Side-chain changes at a nanobody interface with a TfoX N-terminal domain protein

The starting design is a 113-residue nanobody (VHH) modelled against a TfoX N-terminal domain-containing protein from Limisphaerales. All structures here are models, so every effect on binding is a prediction rather than a measurement.

Target: MADGSFSQFVREQLDGLPGIAFRRMFGGEGLYLGETFFGILHRGRLYFKTDAASRPDYEAAGMGPFQPNARQCLPAYREVPAAVLEDAAQLSTWAMRAAQCHPQSKAKRSARRRPRR

Starting nanobody: QVQLQESGGGLVQPGGSLRLSCAASGTDISESIMGWYRQAPGKERELVASIISDEDISYAESVEGRFTISRDNVKNTLYLQMNSLKPEDTAMYYCRDLDYQSWGQGTQVTVSS

A model of the two together, with the target as the first chain:
């Protein structure tokens, strides 16, 4: 899907969310409910913030983490499944859950380790 | 507990420069999406600059070419270099860790014409 067409589709799907805003970020768009950042539109894909409670639902749907480039992976953000994306009510439900996410602090040593290739 | 502390604001003349700092604890900014926001009196906070990596940076149109966001992952500190300052840049500037929705206390920048 072309960048402009996909962005317009997502805007239409989320039109019913009070306080929804799209702001230019990261070579794409950031999604907000009020001041709460919850999602990323980047290169024709949609990603939502996850936490320990919500991430398994994305994984069960086979959705991978946000990879803004070949060297970087942000696993707190997961791609939204196509079935969810195509159902506006479900998409809005998942968006509201993403806005409520509370990721665990990354100050722990295990959060700083880099696996070998 | 994510904590963010901004510093480096002040009073400058138009055309001047300031470097804002945001010292972070309780988070690893190299693994977070970070941003600088500003709020002028009577206005909503607006995104000024954001960074995921050295390759994924964006700026508000009003500051592009004048402001530079950067970070020092060893010091766990985010920076905003502000050059060619204009009276319109007068605002409270906030650092934000977007992963945790955490805000700093803010640092005042005043550009006096």
């Amino acid at each position: 899907m072309a960048d402009g067409s996909f962005s317009q589709f997502v805007r239409e799907q989320l039109d019913g969310l009070p306080g929804i805003a799209f702001r230019r970020m990261f070579g794409g768009e950031g999604l907000y409910l009020g001041e709460t950042f919850f999602g990323i539109l980047h290169r024709g894909r949609l990603y939502f913030k996850t936490d320990a409670a919500s991430r398994p639902d994305y994984e069960a749907a086979g959705m991978g983490p946000f990879q803004p480039n070949a060297r970087q992976c942000l696993p707190a953000y997961r791609e939204v499944p196509a079935a969810v994306l195509e159902d506006a009510a479900q998409l809005s439900t998942w968006a509201m859950r993403a806005a409520q996410c509370h990721p665990q602090s990354k100050a722990k040593r295990s959060a700083r380790r880099r696996p070998r290739r | 507990q994510v904590q963010l502390q901004e510093s480096g604001g002040g009073l400058v003349q138009p055309g001047g420069s300031l470097r804002l700092s945001c010292a972070a604890s309780g988070t690893d900014i190299s693994e977070s999406i970070m941003g600088w926001y500003r709020q002028a009196p009577g206005k909503e906070r607006e995104l000024v600059a954001s960074i995921i990596s050295d390759e994924d940076i964006s700026y508000a149109e009003s500051v592009e070419g004048r402001f530079t966001i950067s970070r020092d992952n060893v010091k766990n500190t985010l920076y905003l270099q502000m050059n060619s300052l204009k009276p319109e840049d007068t605002a409270m500037y906030y650092c934000r860790d977007l992963d945790y929705q955490s805000w700093g206390q803010g640092t005042q920048v005043t550009v006096s014409s």

Numbering runs sequentially along each chain, without an antibody scheme. The nanobody's I33 (CDR1) and I52 (CDR2) lie against a hydrophobic patch around target F26 and L74. CDR3, from R96 to Q101, spans target E35, F37, K49, Y77 and the loop from P103 to K106. Framework residues add contacts with target M25, Y32 and E35. Each design below makes one change to the nanobody and is compared with the parent, meaning the best design so far.

1. Q101M is predicted to be deleterious. This CDR3 glutamine rests against target T36 and hydrogen bonds to the backbone of target F37. Methionine is similar in length and still reaches T36, but it has no amide to make that bond, which probably accounts for the loss.

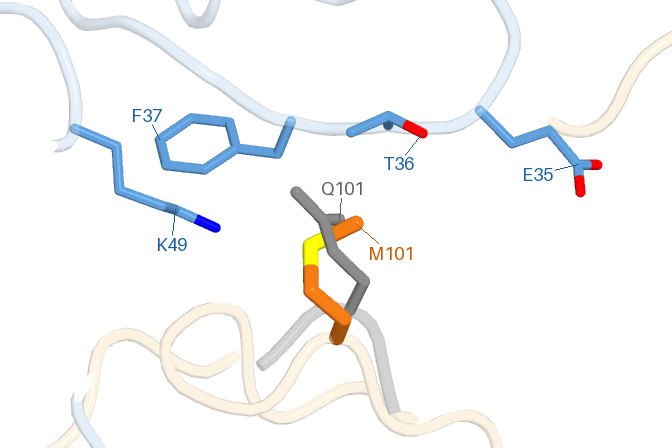
Q101M beside target E35, T36, F37 and K49, with the old side chain in gray, the new one in orange and target residues in blue. Only one of the repeated predictions is pictured each time, with dashes for its possible hydrogen bonds; the description keeps to bonds found in a majority of the models.

2. S58E comes out neutral in the prediction. The CDR2 serine touches target M25. Glutamate keeps that contact and adds a salt bridge to target R24 and a hydrogen bond to the backbone of G27. The cost of stripping water from a charged group may cancel what those bonds offer. S58 stays.

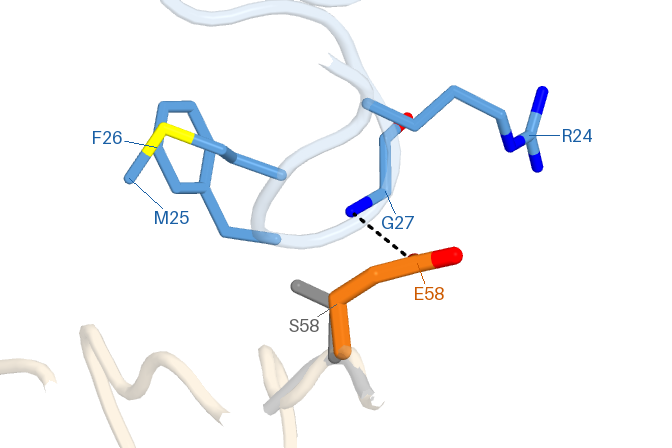
S58E with target R24, M25, F26 and G27.

3. L98F is predicted to be neutral. Either CDR3 side chain sits against target M25 and F37, with the backbone bonded to K49. Elsewhere, nanobody S50 gains a bond to the target F26 backbone and nanobody D56 engages target H42 and R43, while nanobody R45 loses its salt bridge to target E35. The parent keeps leucine.

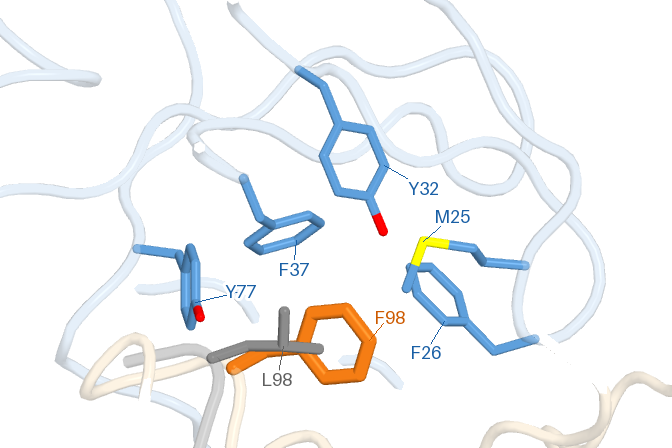
L98F among target M25, F26, Y32, F37 and Y77.

4. D99I gives a large predicted loss. This CDR3 aspartate forms a salt bridge with target K106, hydrogen bonds to Y77 and bonds through its backbone to K49. Isoleucine offers only nonpolar contact with target L74 and Y77, and the backbone bonds of nanobody L98 and to target Q104 go too. The aspartate seems to anchor the loop, with a charge well suited to the nearby lysines.

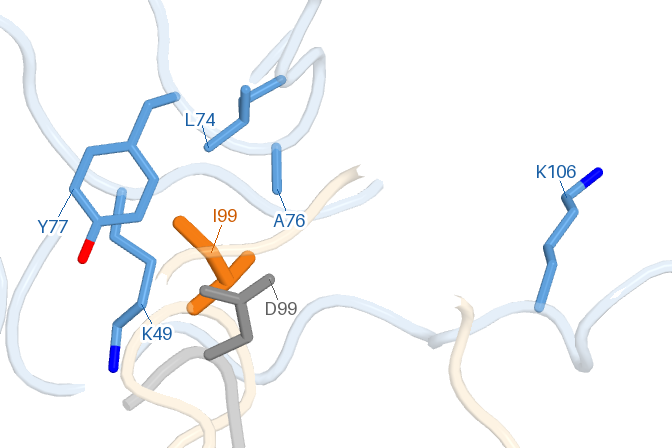
D99I with target K49, L74, A76, Y77 and K106.

5. R96Y is a much poorer predicted binder. At the base of CDR3, arginine hydrogen bonds to the backbone of target E35, whereas tyrosine finds no lasting partner. Nanobody R45 and Q101 also lose their bonds to target E35 and F37, suggesting that the stiff ring unsettles this edge of the interface.

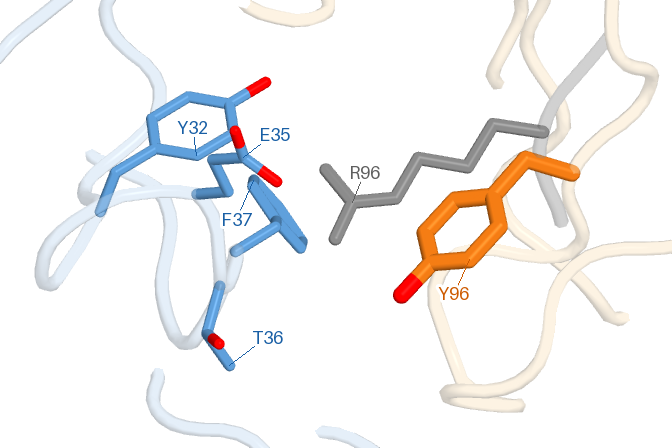
R96Y near target Y32, E35, T36 and F37.

6. Y100F brings no clear predicted gain or loss. Phenylalanine lies along target P103, Q104 and S105 as the CDR3 tyrosine does, but without the hydrogen bond to the Q104 backbone. Nanobody D28 and S53 gain bonds to target K106 and N69. The hydroxyl looks dispensable, though the parent retains it.

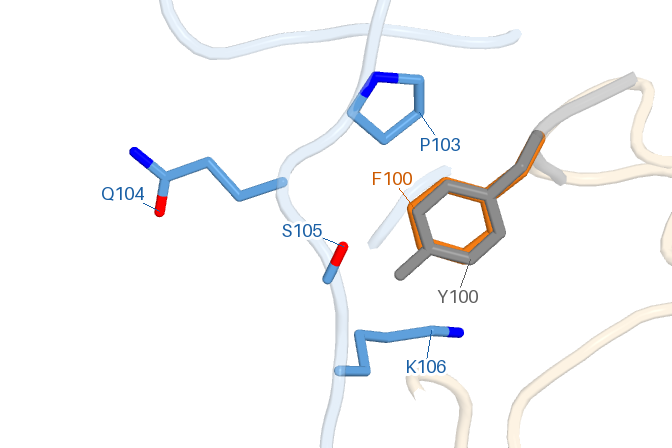
Y100F along target P103, Q104, S105 and K106.

7. Y100K is a predicted loss. The ring's broad contact with the target loop gives way to a lysine that only grazes target K49 and P103, and nanobody D99 loses its salt bridge to target K106. A flexible, positive side chain is probably a poor match for a surface already carrying lysines.

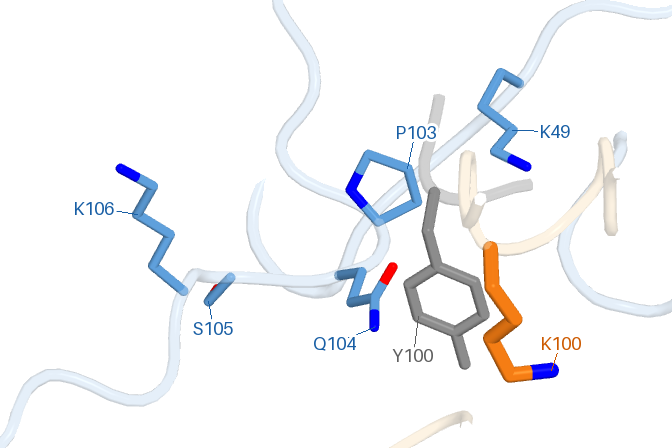
Y100K with target K49 and the loop from P103 to K106.

8. R96G is predicted to be strongly deleterious. The bond to the target E35 backbone disappears, along with the framework contacts of Y37, R45 and L47 with target Y32, E35 and M25. Since both a ring and no side chain fare badly, arginine may help support CDR3 and the neighbouring framework.

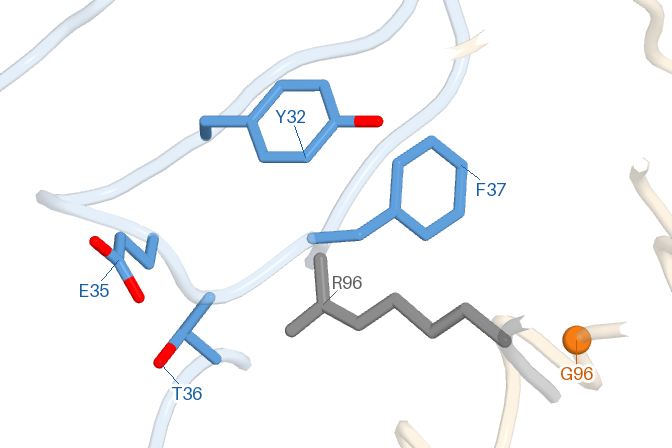
R96G near target Y32, E35, T36 and F37.

9. I52L is predicted to be beneficial. In CDR2, leucine keeps isoleucine's contacts with target F26, F66, P68 and L74 and also reaches I40, so branching farther from the backbone may suit this hydrophobic patch. The backbone bond to target Q72 shifts to nanobody D54, and nanobody E31 and S53 meet target P75 and P68. Although the R45 salt bridge and the Y100 hydrogen bond are lost, I52L becomes the parent.

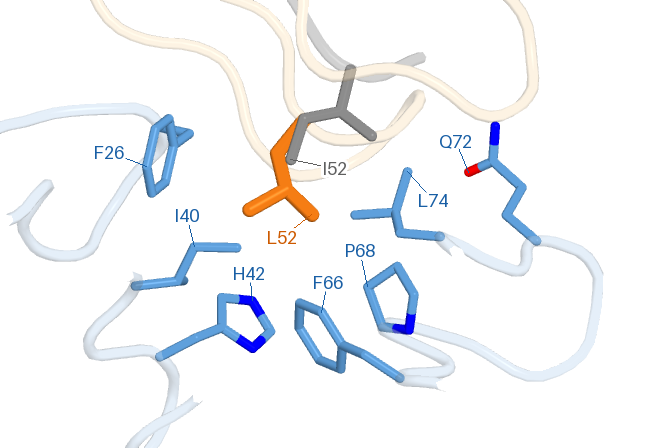
I52L among target F26, I40, H42, F66, P68, Q72 and L74.

10. D56I produces a large predicted loss. In the current parent, this CDR2 aspartate touches target F26, hydrogen bonds to H42 and forms a salt bridge with R43. Isoleucine contacts target F26 and P68 but can make neither polar interaction, and nanobody L52 slips off target I40. The site appears to favor a carboxylate over more hydrophobic surface.

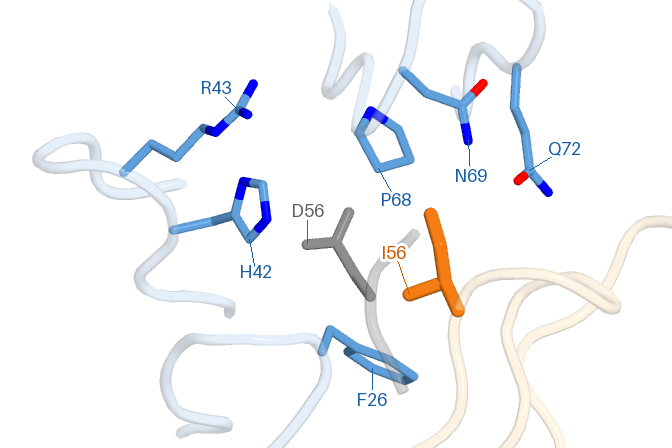
D56I with target F26, H42, R43, P68, N69 and Q72.

11. Y100M makes a poorer predicted binder. Methionine touches target P103 and K106, just as tyrosine does in this parent, so the local contacts do not explain the result. Farther off, some polar bonds form while nanobody E31, L52 and S53 lose contact with target P75, I40 and P68. A rigid ring may position the nanobody better.

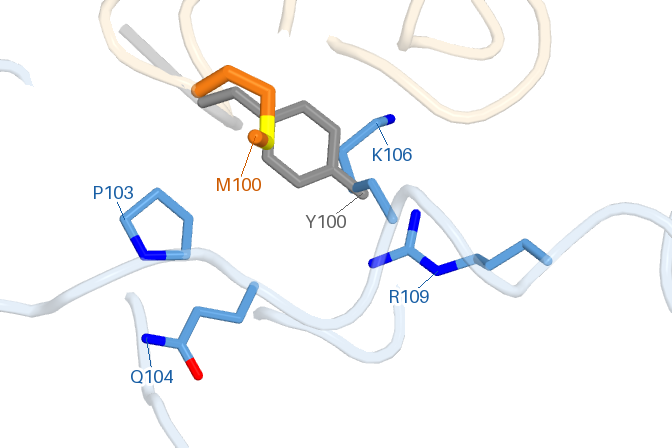
Y100M beside target P103, Q104, K106 and R109.

12. L98F, now on the I52L parent, is a predicted gain. Here leucine reaches target F37 but not M25. The larger phenylalanine spans both and keeps the backbone bond to K49, though nanobody R96 lets go of target E35. The ring plausibly fills a gap that was absent in design 3, where leucine already touched M25. The parent becomes I52L+L98F.

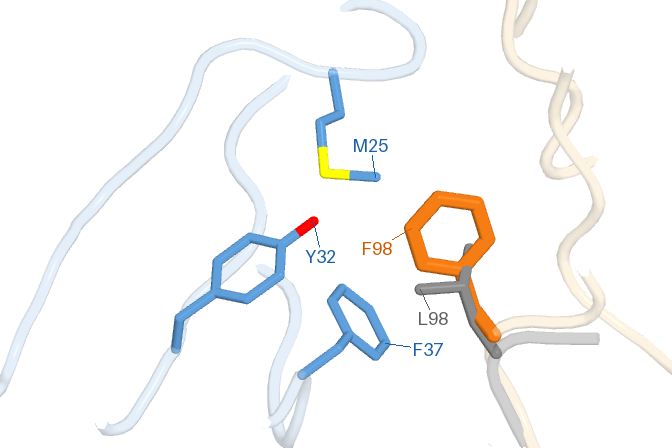
L98F with target M25, Y32 and F37.

13. S50I is predicted to be strongly deleterious. The small CDR2 serine hydrogen bonds to the backbone of target F26. Isoleucine trades that bond for contact with target M25, and nanobody I33 loses its hold on F26. Added bulk probably crowds this target loop while leaving its backbone without a partner.

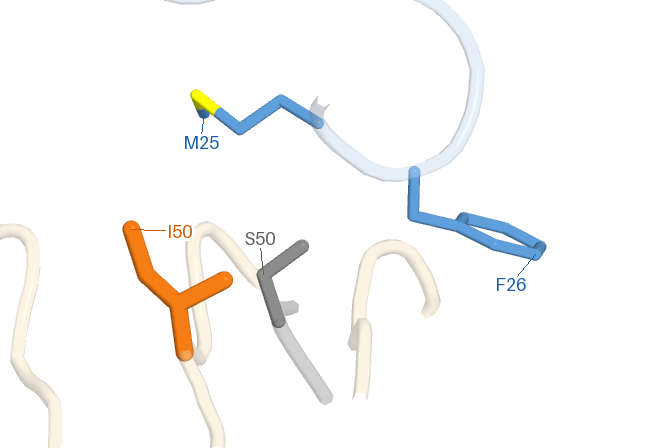
S50I against target M25 and F26.

14. D54Y is a predicted loss. The CDR2 aspartate lies against target Q72 and bonds to it through the backbone. Tyrosine instead contacts and hydrogen bonds to target R71. The backbones of nanobody S30 and L52 take up Q72, but L52 and S53 lose target I40 and P68, so the new contact may come with a less favorable loop position.

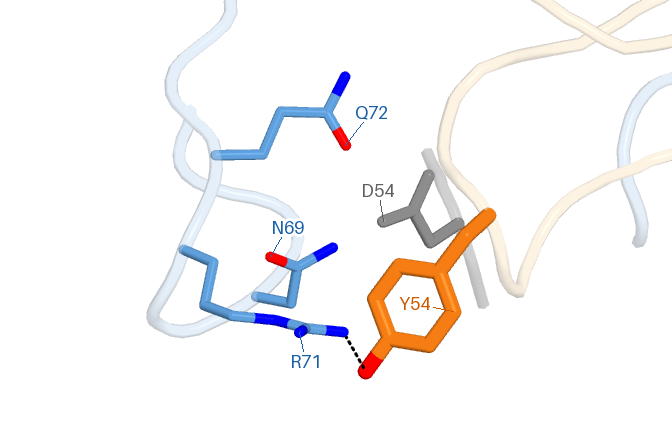
D54Y near target N69, R71 and Q72.

15. D54A is predicted to be neutral. Alanine makes no persistent contact with the target, yet nanobody S30 and L52 again bond to target Q72, and L52 exchanges target I40 for H42. The carboxylate appears unnecessary. The lost I40 and P68 contacts recur here, so they cannot alone explain the tyrosine result. D54 stays.

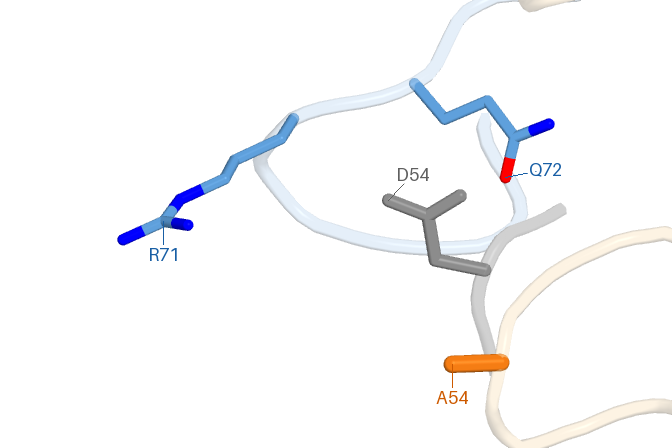
D54A with target R71 and Q72.

16. D54G is a poorer predicted binder. Glycine only brushes target Q72, while nanobody S30 and L52 bond to that residue and nanobody S32 bonds to target K106. These contacts give little reason for a loss. As alanine is tolerated, glycine's extra backbone freedom may be loosening CDR2.

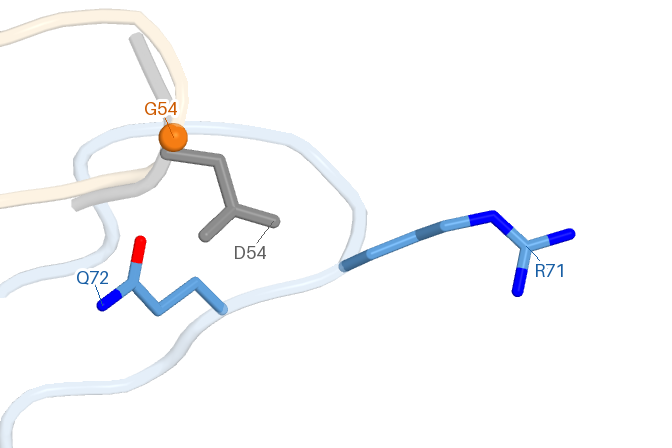
D54G with target R71 and Q72.

17. Y100F on the I52L+L98F parent is neutral in the prediction. Both rings rest against target P103 and Q104, and nothing else shifts. Set beside the lysine and methionine results, this points to the aromatic ring as the useful feature. Tyrosine is kept.

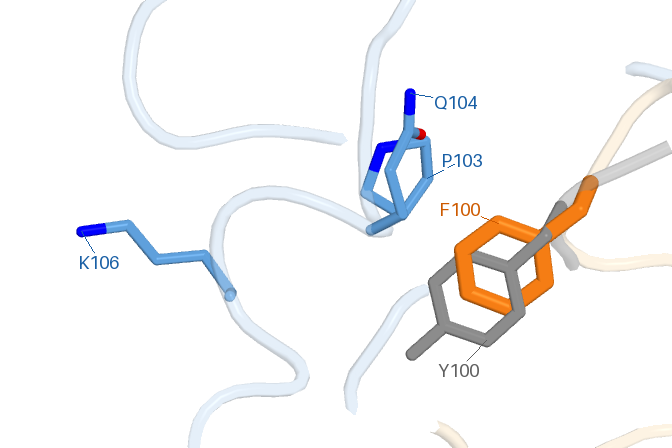
Y100F beside target P103, Q104 and K106.

18. S50Y gives a large predicted loss. Tyrosine touches target M25 and F26 but gives up serine's bond to the F26 backbone. Despite new hydrogen bonds elsewhere, nanobody L47, L52 and S53 lose target M25, I40 and P68. As with isoleucine, the likely problem is too much bulk where a small polar group fits.

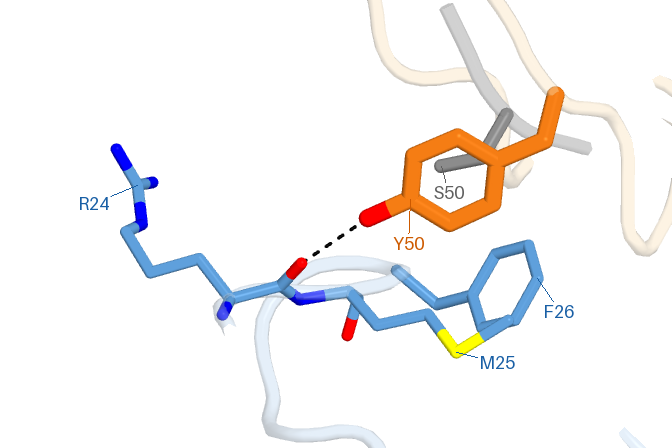
S50Y against target R24, M25 and F26.

19. S53N is a better predicted binder. The CDR2 serine touches target P68, whereas asparagine hydrogen bonds to target Q72. The backbones of nanobody S30 and L52 also bond to Q72, and L52 moves from target I40 to H42, while nanobody I33 loses target F37 and Y77. Similar backbone bonds bring no gain in the D54 variants, so the new amide is the likelier cause. S53N is carried forward.

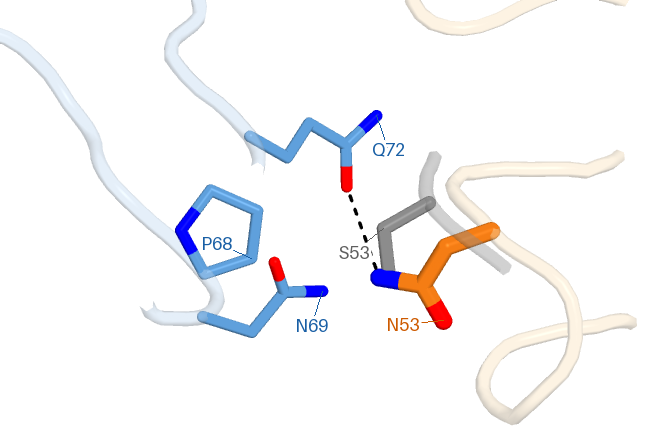
S53N with target P68, N69 and Q72.

The best design overall is I52L+L98F+S53N, a much better predicted binder than the start, with a confidently modelled interface.

Final nanobody: QVQLQESGGGLVQPGGSLRLSCAASGTDISESIMGWYRQAPGKERELVASILNDEDISYAESVEGRFTISRDNVKNTLYLQMNSLKPEDTAMYYCRDFDYQSWGQGTQVTVSS

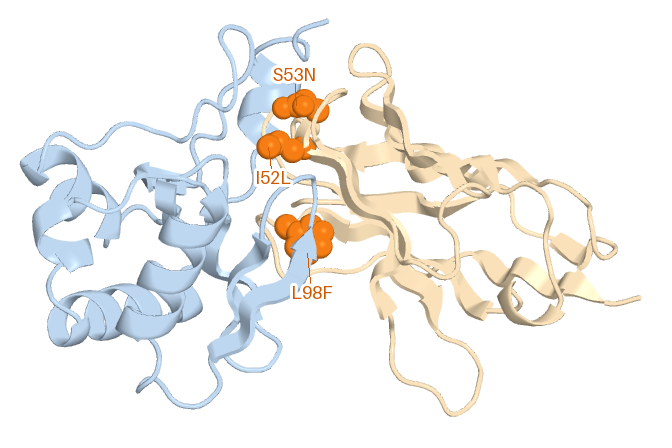
The whole final complex, with the target in pale blue, the nanobody in pale orange and the side chains that differ from the start as orange spheres.

For this target, the predictions favor hydrophobic contacts flanked by well-placed polar groups. Nanobody I33 and L52 cover the patch around target F26 and L74, with leucine preferred to isoleucine at 52. Phenylalanine at 98 spans target M25 and F37, a benefit seen once L52 is present. Position 100 favors an aromatic ring, tyrosine or phenylalanine, against the target P103 loop.

The favored polar residues are aspartate at 99 for target Y77 and K106, aspartate at 56 for target H42 and R43, a small serine at 50 for the target F26 backbone, and asparagine at 53 for target Q72. Nanobody R96 and Q101 are also worth keeping, although neither holds a steady contact in the final model. Position 58 tolerates glutamate and position 54 alanine, without predicted benefit.

The predictions argue against hydrophobic replacements for D56 or D99, bulk at 50, tyrosine or glycine at 54 or 96, lysine or methionine at 100, and methionine at 101.